Side-chain recognition in a minibinder for FliS

The target was the flagellar secretion chaperone FliS: MSNGLTAYRNVQSKAQAETADPYKLIQLLFQELMVSLARVKGCMERNQPDQKGDQISHCIEILMALDSSLNVEAGGELAENLRSLYRYSVQQLLAAGPENSLDKVTEVIGLMKSIREAWDGIGKQAPAPLPKVDQQSSAGVSGHA

The starting design was a minibinder of 63 residues: MSDEEVEKIKEILKKLLNSLKKILEESGTEESKKIVKSIENTLENISDEEYKGFLYFFIYNYL

The predicted pose of the binder on its target:
């Protein structure tokens, strides 16, 4: 049971250490989130409450990482809408566990799938950031917003 | 980014906001209704300058 959570944290940590491309990091976070959300549904359908709780906690950790990565002051109303959706999704997952609510998990899956698809589409249109141009001296401030 | 690329990204973002609104409207909770209202305001009021600002700083947000 704990192996699944440890594997997700390990992938997240490795992605942060091995890539300087913030677009790719977010893409990997959404990928892991979608896998973990699907596992929550599976655990609910199979009545596996311990595994369900572990997967919900993992989903919430990823959503909090996505939330903490937002710069709402720079991103305006669109970033504020995303932050509200991440927080709403955390609330829905917290309620879904005790209620055993497939509807709430399915809602979160739909919301996150839509955001992931938009993120993927933006990456295809925008030029890649310059991830290896000398941001090194400011590395201590990244992730502290 | 070119003006054409900006327009394509605006289309992606408008499609996203409409999709999110549709999903949240099915929930009907008080919190989902608040978020729908915020999305509606964004869809109606966001200017081209705000889209450009968001696009440039959206990438920065995730550094």
């Amino acid at each position: 049971m704990s192996n699944g959570l440890t594997a997700y944290r390990n992938v997240q940590s490795k992605a942060q250490a091995e890539t300087a491309d913030p677009y790719k990091l977010i893409q990997l976070l959404f990928q892991e989130l979608m896998v973990s959300l699907a596992r929550v549904k599976g655990c609910m359908e199979r009545n596996q409450p311990d595994q369900k709780g572990d997967q919900i906690s993992h989903c919430i950790e990823i959503l909090m990482a996505l939330d903490s990565s937002l710069n709402v002051e720079a991103g305006g109303e669109l970033a504020e809408n995303l932050r509200s959706l991440y927080r709403y999704s955390v609330q829905q997952l917290l309620a879904a566990g005790p209620e055993n609510s497939l509807d709430k998990v399915t809602e979160v899956i739909g919301l996150m799938k839509s955001i992931r698809e938009a993120w993927d589409g933006i990456g295809k249109q925008a030029p890649a950031p310059l991830p290896k141009v000398d941001q090194q001296s400011s590395a201590g401030v990244s992730g502290h917003a | 980014m070119s003006d054409e690329e900006v327009e394509k990204i605006k289309e992606i973002l408008k499609k996203l906001l409409n999709s999110l609104k549709k999903i949240l409207e099915e929930s009907g909770t008080e919190e989902s209704k608040k978020i729908v209202k915020s999305i509606e305001n964004t869809l109606e009021n966001i200017s081209d300058e705000e889209y450009k600002g968001f696009l440039y700083f959206f990438i920065y947000n995730y550094l």

The site on FliS was largely helical. It combined a hydrophobic surface, including L78, L82, L85, L111, I115, W119 and I122, with polar groups such as E77, N81 and E107. The binder's first helix ran along the target from Q125 to E107, its second followed the stretch from Y88 to E77, and its third helix and tail lay near A74, W119 and I26. All structures and binding effects described here were computed rather than measured, and they may be mistaken.

1. The M1Y, I12L, L16W variant was predicted to lose much of the starting design's affinity. In the first helix, I12 had rested against target A118, G121 and I122, and L16 against S114, I115 and A118, while the terminal M1 had met target A126. The variant could not be placed reliably. Small target residues let a helix approach closely, so tryptophan may have been too bulky, although its effect was not isolated.

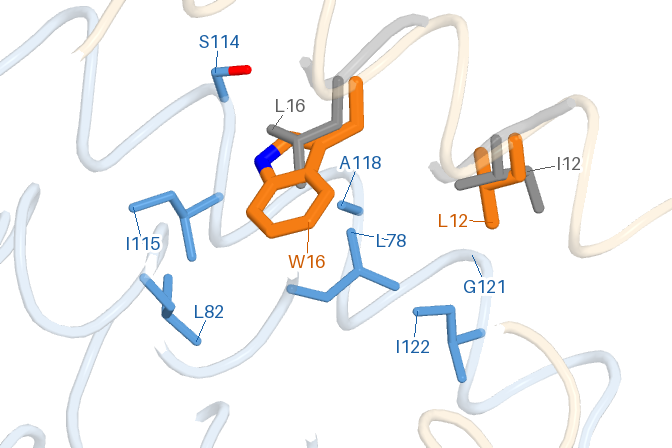
L16W and I12L near target S114, I115, A118 and I122, with old side chains gray, new ones orange and target residues blue. In every panel, a dashed line is a polar contact in that particular model; a bond that most other predictions lack is treated as absent in the text.

2. Put simply, F57Y was expected to leave the binder sticking about as tightly as before. This third-helix ring kept its contact with target A74 and added G75, while binder F58 reached target I122. The extra contacts brought no clear benefit, and the starting design was retained.

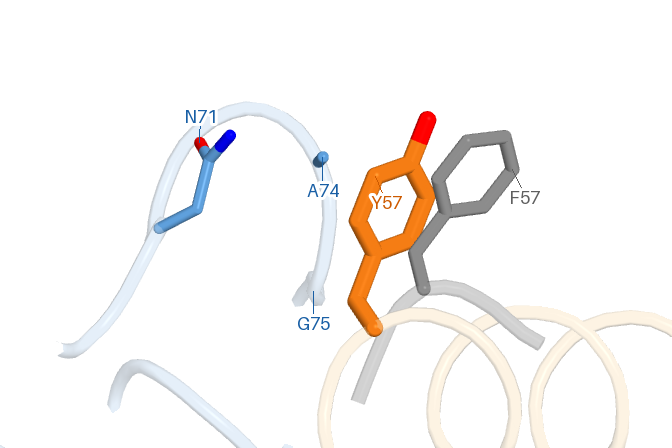
F57Y beside target N71, A74 and G75.

3. Carrying L17F, the binder underperformed the starting design in predicted binding. The first-helix leucine had touched target L78. Phenylalanine touched both L78 and N81, and binder I39 also settled against N81. These added contacts did not explain the decline, and the mutation was set aside.

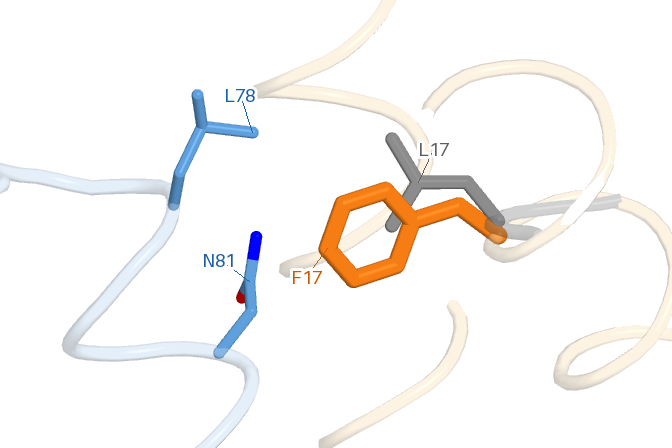
L17F beside target L78 and N81.

4. The binder with L17K, I23T, I39F and I59L fell short of the starting design in modelled affinity. T23 added target E107 to its neighbours, F39 in the second helix covered L78, N81 and L85, and L59 in the tail met A126. However, K17 gave up target L78, and the first helix also lost contacts with I122 and I115 and a hydrogen bond to S114. A charge beside hydrophobic surface may have unsettled that helix. None of the four was kept.

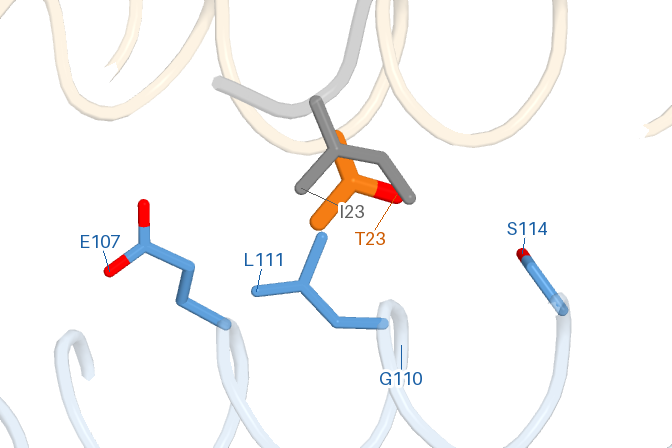
I23T among target E107, G110, L111 and S114.

5. E5K, I12H and L24R were evaluated together, and the variant was computed to bind far more weakly than the starting design. E5 had only grazed target Q125, but I12 had covered the patch around A118, and L24 had nestled against L85, Y88 and L111. No dependable complex emerged. Polar replacements at two hydrophobic positions of the first helix were a plausible cause.

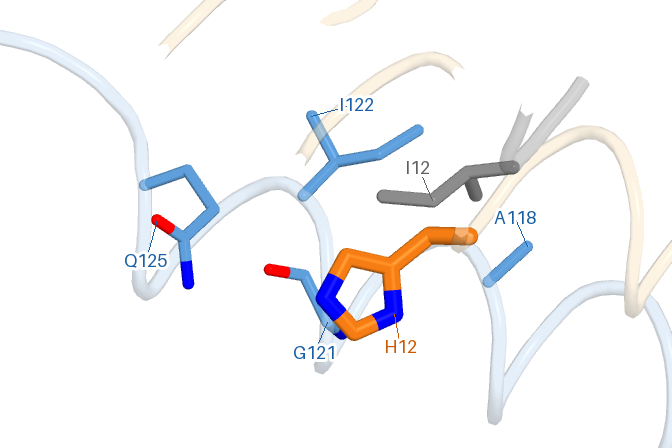
I12H near target A118, G121, I122 and Q125.

6. The predicted effect of K8L, I39R, Y60L and L63V, judged against the starting design, was a large reduction in binding. K8 had leaned on target Q125 and L63 on P22, whereas I39 had only brushed N81 and Y60 had lacked a steady partner. Arginine may have been hard to accommodate at the edge of the interface, but without a trustworthy placement the cause remained open.

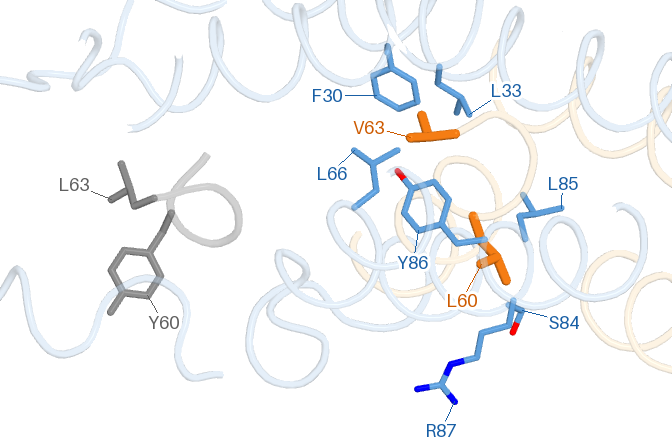
L63V and Y60L laid onto the earlier design's pose, with target residues including F30, L33, L66 and L85.

7. The L20A, S27R, F58G variant was predicted to gain affinity and became the best design so far. S27, late in the first helix, had hydrogen-bonded to target Y88 and E107. Arginine instead formed salt bridges with D103 and E107, an acidic pair well suited to its long, positively charged side chain. A20 kept target L85 but lost L111 and I115. G58 surrendered the packing against target L82 and W119, although binder F57 now lay against W119. The salt bridges may have outweighed the lost packing, but no mutation could be credited alone, and all three were carried forward.

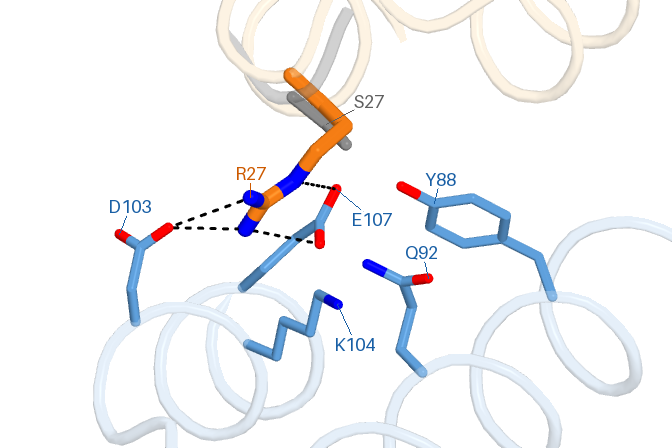
S27R with target Y88, Q92, D103, K104 and E107.

8. L16A, Y56E, F57Y and L63Q left the binder sticking, by prediction, much as the best design so far did. A16 only skimmed target S114 and A118. E56 left target A74, which Y57 took up while making a backbone hydrogen bond with N71, and position 63 remained without a steady partner. The binder shifted, losing first-helix contacts with target L78 and I122 as its T42 bonded to E77 and its I46 and Y51 reached L78. Gains and losses apparently balanced, and the variant was not adopted.

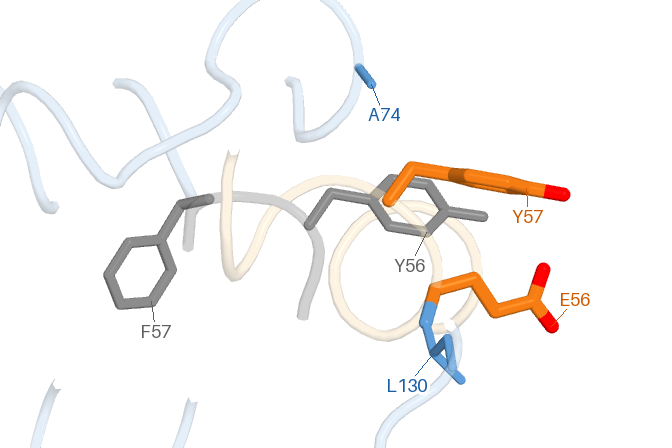
F57Y and Y56E near target A74 and L130, with the old binder laid onto the new pose.

9. With I9K alone, the binder outperformed the best design so far in computed binding. The first-helix isoleucine had lain against target I122 and Q125. Lysine still touched I122 and also hydrogen-bonded to its backbone, as suits a hydrocarbon chain tipped with an amine. The binder shifted, bringing L17 to target N81, I46 to L78 and T42 into a hydrogen bond with E77, while K8 left Q125. The gain belonged to this mutation, whether it arose through the new bond or the reseating, and K9 was kept.

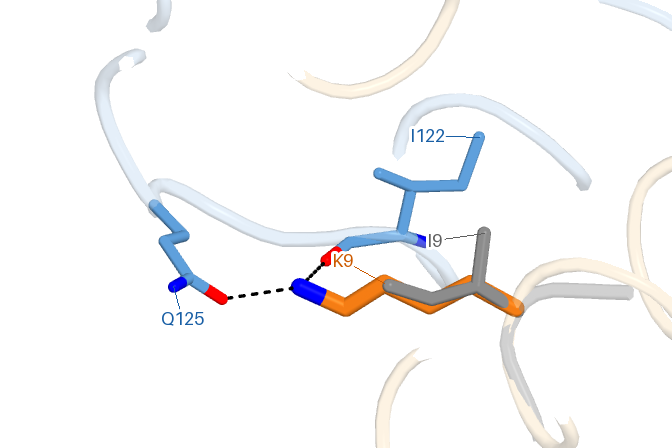
I9K beside target I122 and Q125.

10. The binder with R27K, F54Y and Y60L was predicted to underperform the best design so far. K27 stayed against target E107 but lost the salt bridges and a hydrogen bond to the D103 backbone, suggesting that positive charge alone could not replace arginine's branched head. In the third helix, Y54 kept target G75 and L78 but lost A79 and L82. In the tail, L60 gave up the tyrosine's contacts with target P22, I26 and W119. Any of these losses could have mattered, and the mutations were dropped.

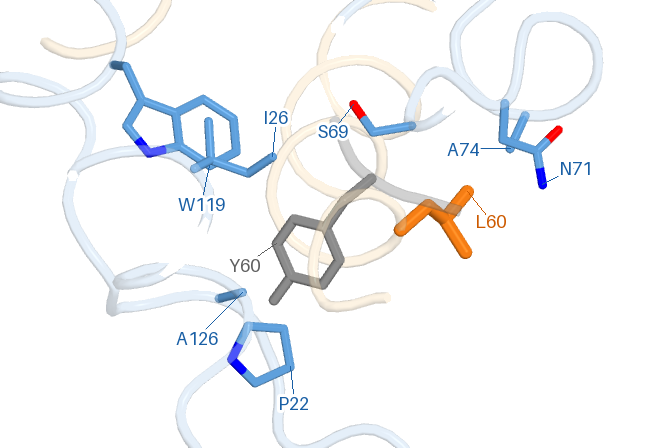
Y60L with target P22, I26, S69, N71 and W119.

11. Evaluated as a group, L17S, E31F, N41S and F57W gave far weaker predicted binding than the best design so far. L17 had contacted target L78 and N81, E31 had rested on Y88, N41 had grazed E77, and F57 had shared a backbone hydrogen bond with N71. The new binding arrangement was uncertain. Serine may have left a gap beside L78, or tryptophan may have crowded the N71 loop.

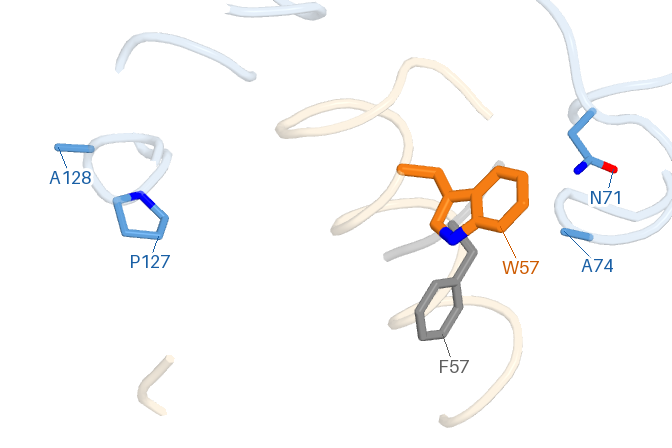
F57W near target N71, A74, P127 and A128.

12. The modelled effect of K9E, L24A, Y56F and N61S was a steep fall in binding from the best design so far. K9 had bonded to the backbone of target I122, L24 had met Y88 and L111, Y56 had met P127 and A128, and N61 had engaged S69 and N71. No reliable structure resulted. Glutamate cannot ordinarily donate lysine's hydrogen bond and alanine cannot fill leucine's space, so both ends of the first helix may have loosened.

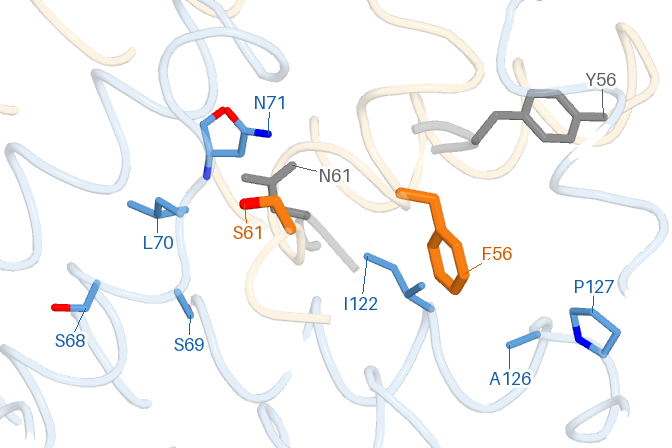
N61S and Y56F with target S69, L70, N71 and P127.

13. The E5Q, L13E, L16V, E31Y variant was expected to have far less affinity than the best design so far. Q5 had no steady partner, E13 exchanged target I122 for L78, and V16 kept I115 but lost S114 and A118. Y31 added target Q91 to Y88, yet binder T42, I46 and Y51 all withdrew from L78. A carboxylate against that leucine was probably unfavourable, and the shorter side chain at position 16 may have added to the cost.

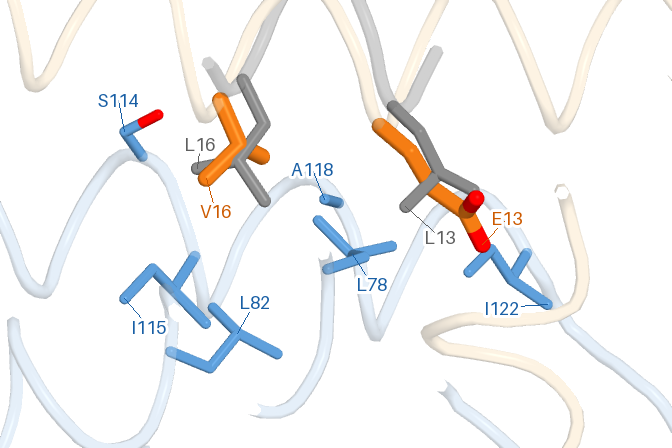
L16V and L13E with target L78, S114, I115, A118 and I122.

14. In short, S32V, T42N and Y56V were predicted to make the best design so far stick much less tightly. In the second helix, S32 had sat against target Y88, and T42 had hydrogen-bonded to E77 and N81 while touching L78. Y56 had covered target P127 and A128. The variant found no convincing position. Asparagine lacks threonine's pairing of hydroxyl and methyl groups, which may have mattered at this partly polar patch, though the other mutations could also have been responsible.

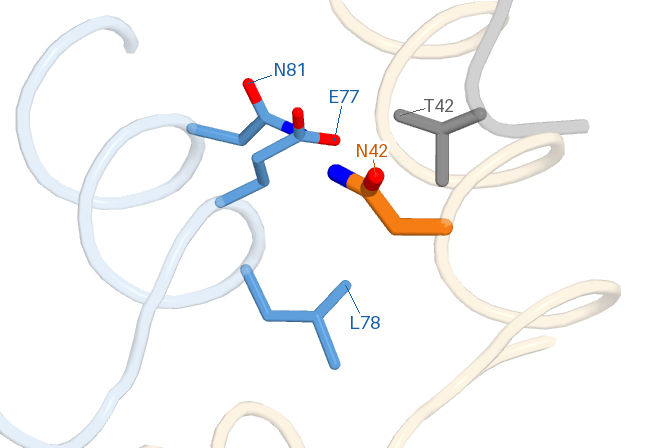
T42N beside target E77, L78 and N81.

15. Carrying L17F, E31K, F57Y and I59V, the binder surpassed the best design so far in predicted binding, and all four were kept. F17 extended beyond target L78 and N81 to L82 and L85. K31 stayed against target Y88, Y57 lost the backbone bond to N71, and V59 added I26 to W119 as binder Y60 left both. L17F had been unfavourable in variant 3, so its value may have depended on its surroundings, perhaps on room opened by L20A or F58G. Its own share of the gain was not isolated.

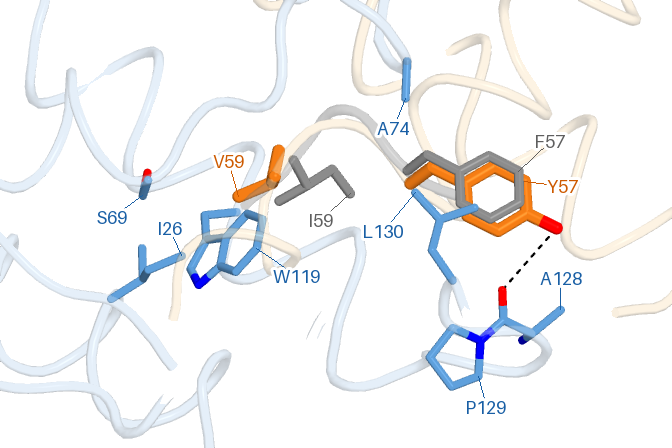
I59V and F57Y with target I26, S69, A74 and W119.

16. The computed effect of G58F, V59I and N61I, judged against the best design so far, was a reduction in binding. F58 regained target L82 and W119 and touched I122, but the glycine's main-chain hydrogen bond with N71 disappeared. I59 moved from target I26 and W119 to I122 and A126, and I61 met L70. The binder shifted, its F54 leaving target L82 and its L63 leaving S69. The added bulk may have displaced better contacts than it supplied, and the variant was rejected.

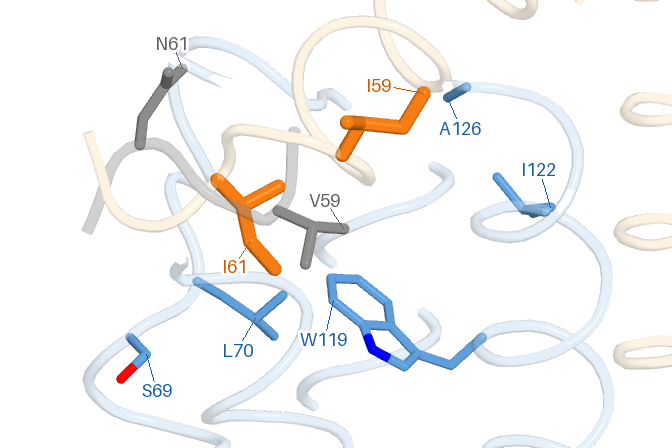
V59I and N61I with target S69, L70, W119, I122 and A126, the old binder laid onto the new pose.

The best design overall was variant 15, predicted to bind far better than the start. It carried I9K, L17F, L20A, S27R, E31K, F57Y, F58G and I59V.

Its sequence was: MSDEEVEKKKEILKKLFNSAKKILEERGTEKSKKIVKSIENTLENISDEEYKGFLYYGVYNYL

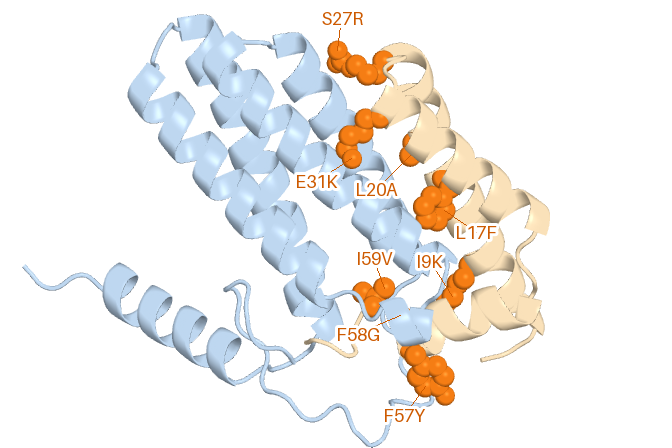
The final complex, with the target pale blue, the binder pale orange and side chains that differ from the start as orange spheres.

Against FliS, the predictions favoured a hydrophobic first helix secured by polar contacts at both ends. Binder I12, L13, L16, I23 and L24 covered the target from G110 to I122, with lysine at position 9 bonding to the I122 backbone and arginine at 27 pairing with D103 and E107. Phenylalanine at binder positions 17 and 54 covered target L78 and L82, though F17 featured in a gain only with small residues at 20 and 58. Small hydroxyl side chains at binder 38 and 42 suited the polar patch at target N81 and E77, while G58 and V59 fitted near N71, I26 and W119.

The disfavoured changes came mostly in groups, so individual blame remained tentative. The predictions argued against charged or polar residues at binder positions 12, 13, 17 and 24, tryptophan at 16, replacement of K9, R27 or T42, and renewed bulk around 58 once the interface had rearranged.